The target is an Hpt domain-containing protein from Emcibacter.

Target sequence: MTIVDENCLEELAVYLGDQLHEVLEKYISDGDAYVARLRDSLLAGDFKGLADIAHPLKSTSQQIGAGSVAAIAREIEVNARRENDLDYAELIDRLPEQFEQVERFLRDYMARQGTASTSASWPGS

Starting binder: PSEDDRLILGFVENLRRLGFTEEDQERAYREAKEFAEKHNNYFALVRFLIPLFKKLEKEKREREGLN

Co-folded model of the target and the binder:
Amino acid sequence: MTIVDENCLEELAVYLGDQLHEVLEKYISDGDAYVARLRDSLLAGDFKGLADIAHPLKSTSQQIGAGSVAAIAREIEVNARRENDLDYAELIDRLPEQFEQVERFLRDYMARQGTASTSASWPGS
Amino acid sequence: PSEDDRLILGFVENLRRLGFTEEDQERAYREAKEFAEKHNNYFALVRFLIPLFKKLEKEKREREGLN
Repeated sequence: MTIVDENCLEELAVYLGDQLHEVLEKYISDGDAYVARLRDSLLAGDFKGLADIAHPLKSTSQQIGAGSVAAIAREIEVNARRENDLDYAELIDRLPEQFEQVERFLRDYMARQGTASTSASWPGS
Repeated sequence: PSEDDRLILGFVENLRRLGFTEEDQERAYREAKEFAEKHNNYFALVRFLIPLFKKLEKEKREREGLN
């Protein structure tokens, strides 16, 4: 399973055109804030906060095809809404590496879009 | 311009490139702007633009004599 489903990205490109890259940059830039907000809610013992932060993270990650991030967010949301006794710190602490892998994939994807065009005009260098 | 505004303007420019009329473009701008102001949520706006595009595309086909 890839870190990002490119079919999701191609579908978004139909609707968004050139704005896809800005949307992907926004997703990348939001990652640290999600982790920080989840950690703050956990520290406060705030189950509703955990669920309310995890929900949009899950939905947005699903939308761009970032299935591994979406799966972690879903596990946090479902358990927090039920107030289950779970190691939320362990789940949250997996997110930074997953976001880094997603970022590398998305930047490579965006570069391939430009490289395909540049390759056509750049025969030997 | 805000992130929402850039997204909306880019969406409208995509419609222009795809041959949608100025009337379609103005309507898309208005509906997307109204949604953005009401919900103040960038990725919710992204999710909203998909059905908006599909609706405009269907109406364009019908208008152009794809009877």

Every structure and outcome here is a model's prediction, and none comes from an experiment.

## Position 14

Is a binder with glutamate in place of Asn14 worse at binding than the starting design? Yes, it is predicted to be worse. On the binder's first helix, Asn14 hydrogen-bonds to the backbone of target Val14 and Tyr15 and rests against Leu16 and Gly17. Glutamate keeps only the Gly17 contact, probably because it lacks the amide's hydrogen-bond donor. The starting design remains the incumbent.

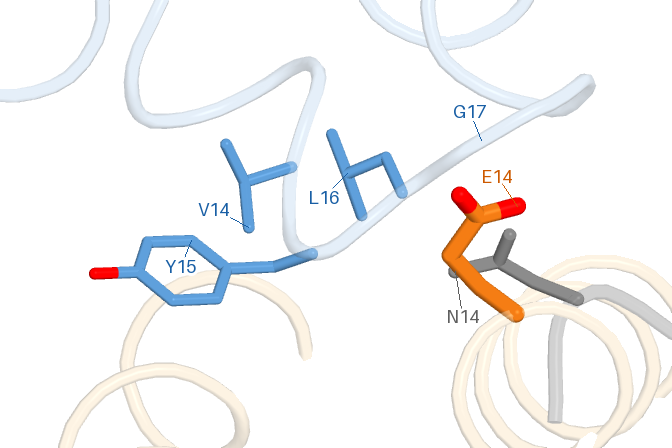
Glutamate (orange) in place of Asn14 (gray), with target Val14, Tyr15, Leu16 and Gly17 (blue). Each close-up shows one of several predicted models, with close polar atoms joined by dashes; the text counts only contacts that most of the models share.

## Positions 3 and 7

Would glutamine in place of both Glu3 and Leu7 improve the binder? Probably not; it looks far worse. Position 3 loses its salt bridge to target Lys26, while position 7 still grazes target Leu16, Gln19 and Val23. A polar amide may suit that partly greasy patch poorly, but these first-helix substitutions are not separated.

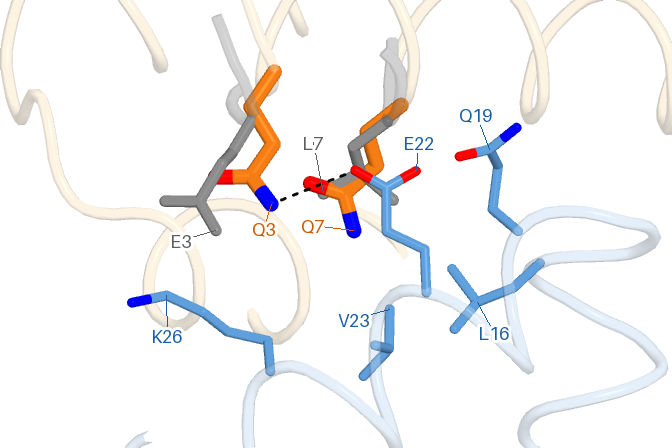
Glutamine in place of Glu3 and Leu7, with target Leu16, Gln19, Glu22, Val23 and Lys26.

## Positions 6 and 10

With tyrosine in place of Arg6 and leucine in place of Gly10, does the candidate bind more tightly than the incumbent? No; predicted binding is far weaker. In the incumbent's first helix, Arg6 forms a salt bridge with target Glu22, and Gly10 lies near target Gln19. Lost charge or added bulk could matter, but the candidate cannot be placed reliably enough to tell.

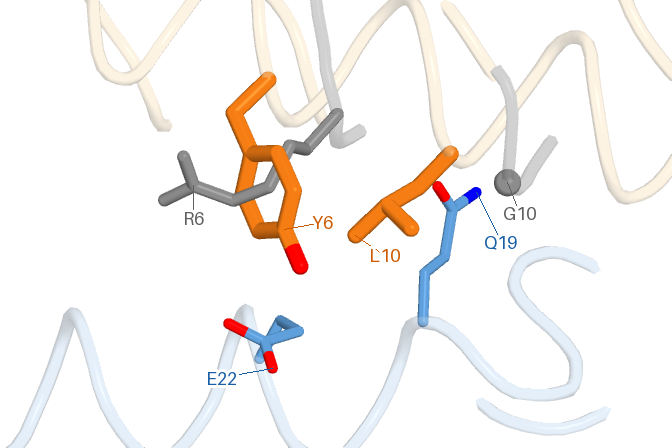
Tyrosine in place of Arg6 and leucine in place of Gly10, with target Gln19 and Glu22.

## Position 3

With proline in place of Glu3, does the binder hold on as well as before? Yes, and even better, the model predicts. The salt bridge to target Lys26 disappears, and proline only brushes target Glu22, so contacts do not explain the gain. Proline's rigidity may suit the first turn of the helix. This candidate becomes the incumbent.

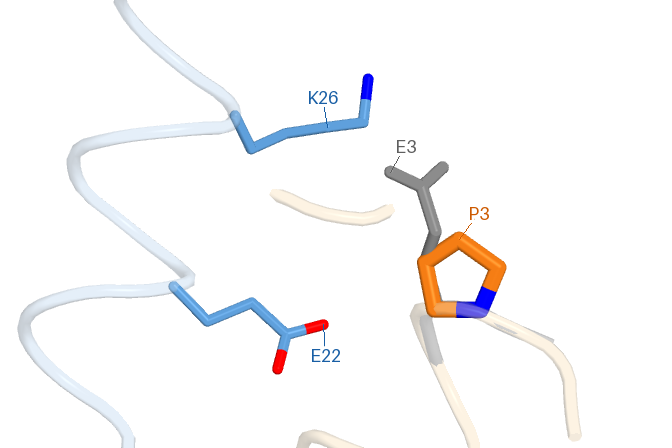
Proline in place of Glu3, with target Glu22 and Lys26.

## Positions 11 and 43

Is binding worse with leucine in place of both Phe11 and Phe43? Yes, far worse in the prediction. On the third helix, Phe43 lies against target Val23, Lys26, Tyr27 and Thr60; leucine retains only Lys26. Position 11 nearly loses touch with target Tyr15, and other contacts shift. The smaller side chains probably cover less surface, though either could be responsible.

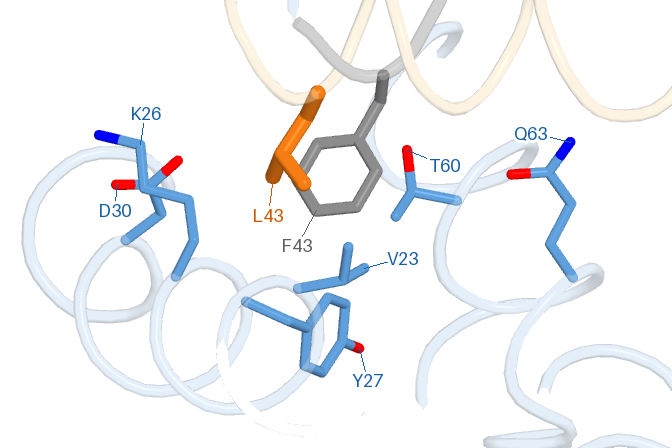
Leucine in place of Phe43, with target Val23, Lys26, Tyr27 and Thr60.

## Positions 18 and 47

Would aspartate in place of Leu18 and glutamine in place of Arg47 make the binder better? Probably not; it looks worse. Position 18 loses its faint contact with target Val14, and position 47, on the third helix, loosens against target Gln63. Binder Asn14 also trades its backbone hydrogen bonds with target Val14 and Tyr15 for bonding to Leu16, which may contribute.

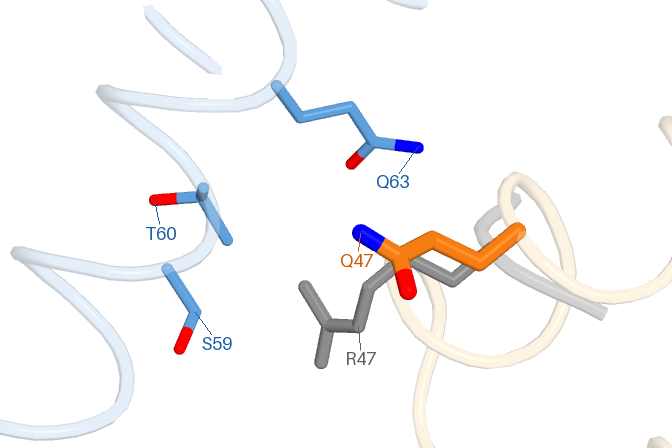
Glutamine in place of Arg47, with target Ser59, Thr60 and Gln63.

## Positions 7 and 43

Does a candidate with alanine in place of Leu7 and leucine in place of Phe43 bind more tightly? No; computed binding is far weaker. Both substitutions shrink side chains beside target Val23, and no dependable bound arrangement emerges. Leucine at 43 again accompanies a large loss, suggesting that the ring matters, although neither candidate isolates it.

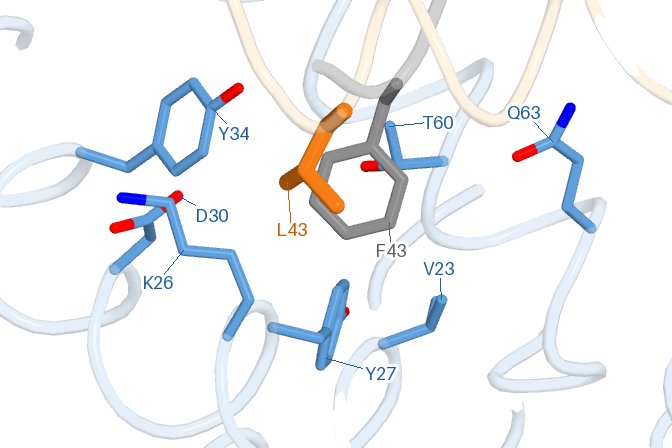
Leucine in place of Phe43, with target residues including Val23, Lys26, Tyr27 and Thr60.

## Positions 18 and 41

With histidine in place of Leu18 and aspartate in place of Asn41, does the binder hold on as well? Yes, and it is expected to do better. Where Leu18 skims target Val14, histidine reaches from the first helix to target Trp122 and Pro123. Loop position 41 has no lasting target contact either way. Packing between rings is a plausible explanation, but the gain belongs to the pair. Both join Pro3 in the incumbent.

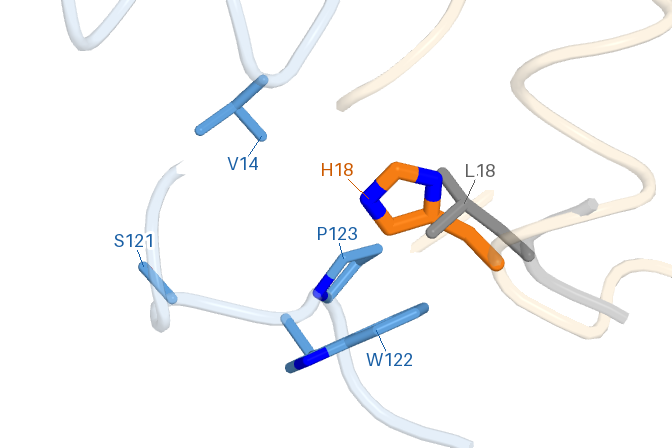
Histidine in place of Leu18, with target Val14, Ser121, Trp122 and Pro123.

## Position 7

Is the candidate with tyrosine in place of Leu7 worse at binding than the incumbent? Yes, far worse, as modelled. Tyrosine presses against target Gln19 and Val23, which leucine only grazes. Meanwhile binder Val46 shifts from target Val23 to Leu16, and binder Arg6 and Asn14 lose some packing. The bulky ring seems to displace its neighbours.

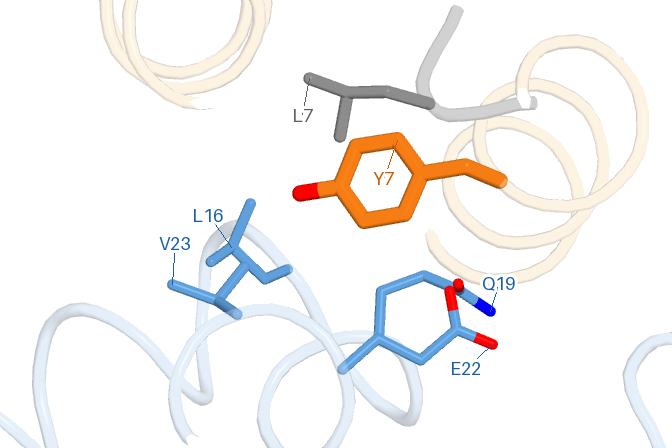
Tyrosine in place of Leu7, with target Leu16, Gln19, Glu22 and Val23.

## Position 17

Would lysine in place of Arg17 make the binder better? Probably not; it looks unchanged. Either residue forms a salt bridge from the first helix to target Asp18, so positive charge appears sufficient. The incumbent keeps arginine.

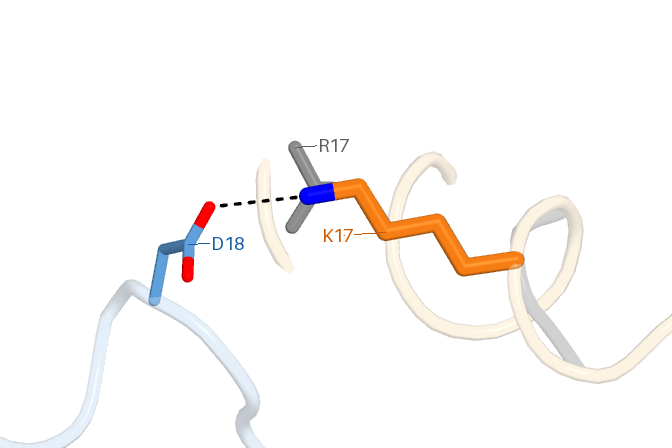
Lysine in place of Arg17, with target Asp18.

## Positions 5 and 37

With glutamate in place of Asp5 and arginine in place of Glu37, is binding tighter? No, predicted binding is essentially unchanged. These positions, on the first and second helices, make no persistent target contact before or after, which probably explains why even a charge reversal is tolerated. Neither substitution is kept.

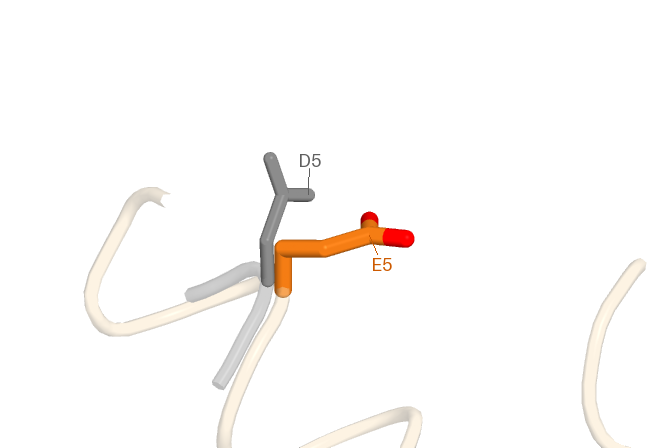
Glutamate in place of Asp5, with no target residue near enough to show.

## Positions 46 and 64

With threonine in place of Val46 and alanine in place of Glu64, does the binder hold on as well? No, it is predicted to hold less well. Threonine still meets target Val23 and adds a backbone hydrogen bond with target Gln63, but binder Asn14 loses its packing against target Leu16. Position 64, also on the third helix, stays out of contact. A hydroxyl may be unwelcome in this hydrophobic spot, though its effect is not isolated.

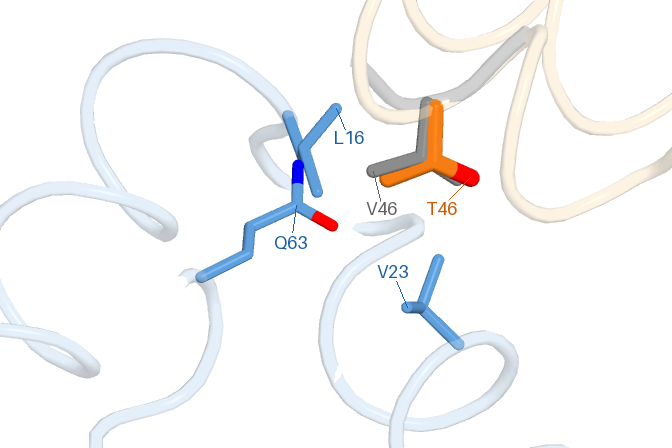
Threonine in place of Val46, with target Leu16, Val23 and Gln63.

## Position 10

Is binding worse with asparagine in place of Gly10? Yes, it is computed to be far worse. Asparagine nestles against target Gln19 and hydrogen-bonds to it, where glycine scarcely reaches. Yet binder Arg6 loses packing against target Glu22, as does Asn14 against target Leu16 and Gly17. Glycine probably lets the first helix sit close.

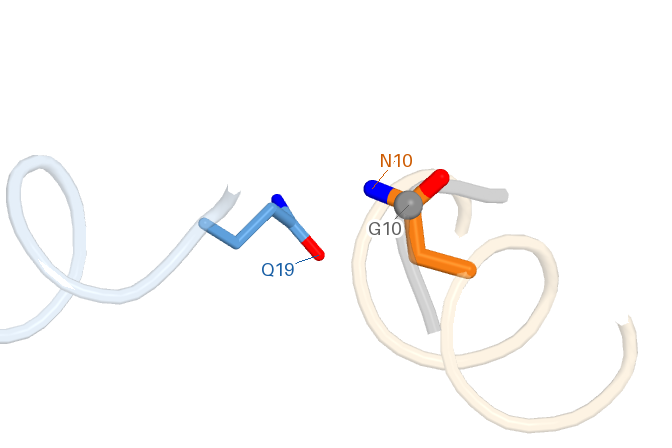
Asparagine in place of Gly10, with target Gln19.

## Methionine at 53

Would methionine in place of Phe53 improve the binder? Probably not; it looks far worse. This third-helix position keeps its contact with target Tyr15 and, along with binder Glu57, gains one with target Trp122. However, binder Asn14 loses packing against target Leu16 and Gly17. A flexible chain may brace the interface less well than a ring.

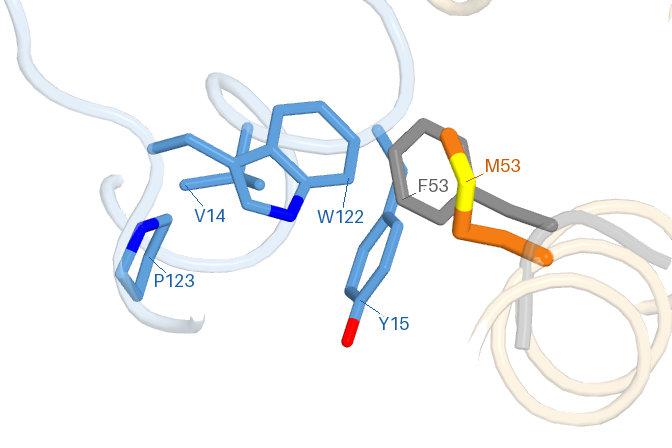
Methionine in place of Phe53, with target Val14, Tyr15, Trp122 and Pro123.

## Tyrosine at 53

Does tyrosine in place of Phe53 give tighter binding? No, modelled binding is about the same. Both rings lie against target Tyr15, which, set beside the methionine result, suggests that aromatic shape is what counts. Phenylalanine stays.

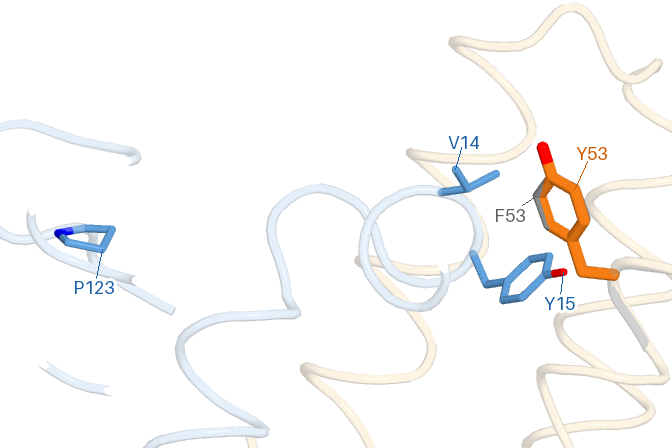
Tyrosine in place of Phe53, with target Val14, Tyr15 and Pro123.

## Positions 17 and 47

With glutamate in place of Arg17 and leucine in place of Arg47, does the binder hold on as well? No, its predicted grip is weaker. The salt bridge to target Asp18 gives way to neighbouring negative charges. Position 47 exchanges contact with target Ser59 and a hydrogen bond to Thr60 for packing against Gln63. Either substitution could account for the loss, despite new contacts from binder Leu7 and Ile50.

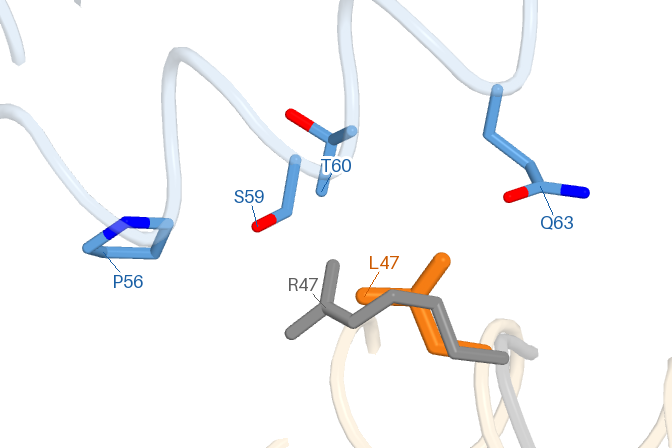
Leucine in place of Arg47, with target Pro56, Ser59, Thr60 and Gln63.

## What the target wants

The best design carries proline in place of Glu3, histidine in place of Leu18 and aspartate in place of Asn41. It is predicted to be far better than the start, with a confidently modelled interface.

Final binder: PSPDDRLILGFVENLRRHGFTEEDQERAYREAKEFAEKHNDYFALVRFLIPLFKKLEKEKREREGLN

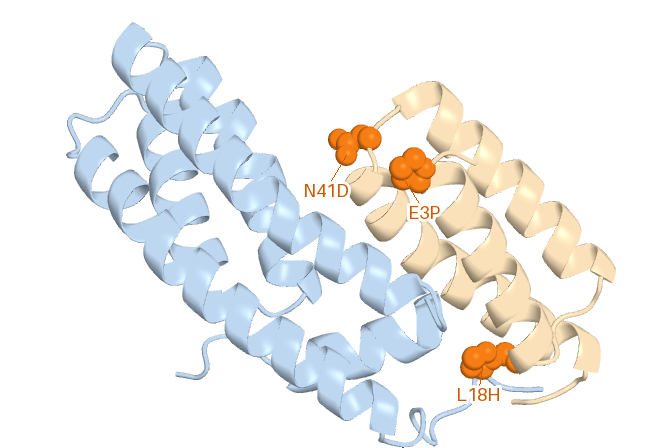
The final complex, with the target pale blue, the binder pale orange and the substituted side chains as orange spheres.

On the binder's first helix, the predictions favor Asn14's amide against the target backbone, and positive charges at 6 and 17 facing target Glu22 and Asp18. They also favor proline at 3, leucine at 7 and glycine at 10. His18, beside target Trp122 and Pro123, is supported only together with binder Asp41.

On the third helix, they favor an aromatic ring at 53 against target Tyr15 and, less certainly, Phe43 and hydrophobic Val46 against target Val23, with Arg47 near target Ser59 and Thr60. Binder Tyr42, Ile50 and Lys54 also line the interface but are untested.

The predictions argue against enlarging positions 7 and 10, removing interface rings, or putting negative charge at 14 and probably 17. A new contact seems a poor bargain when it disturbs the packing around binder Asn14.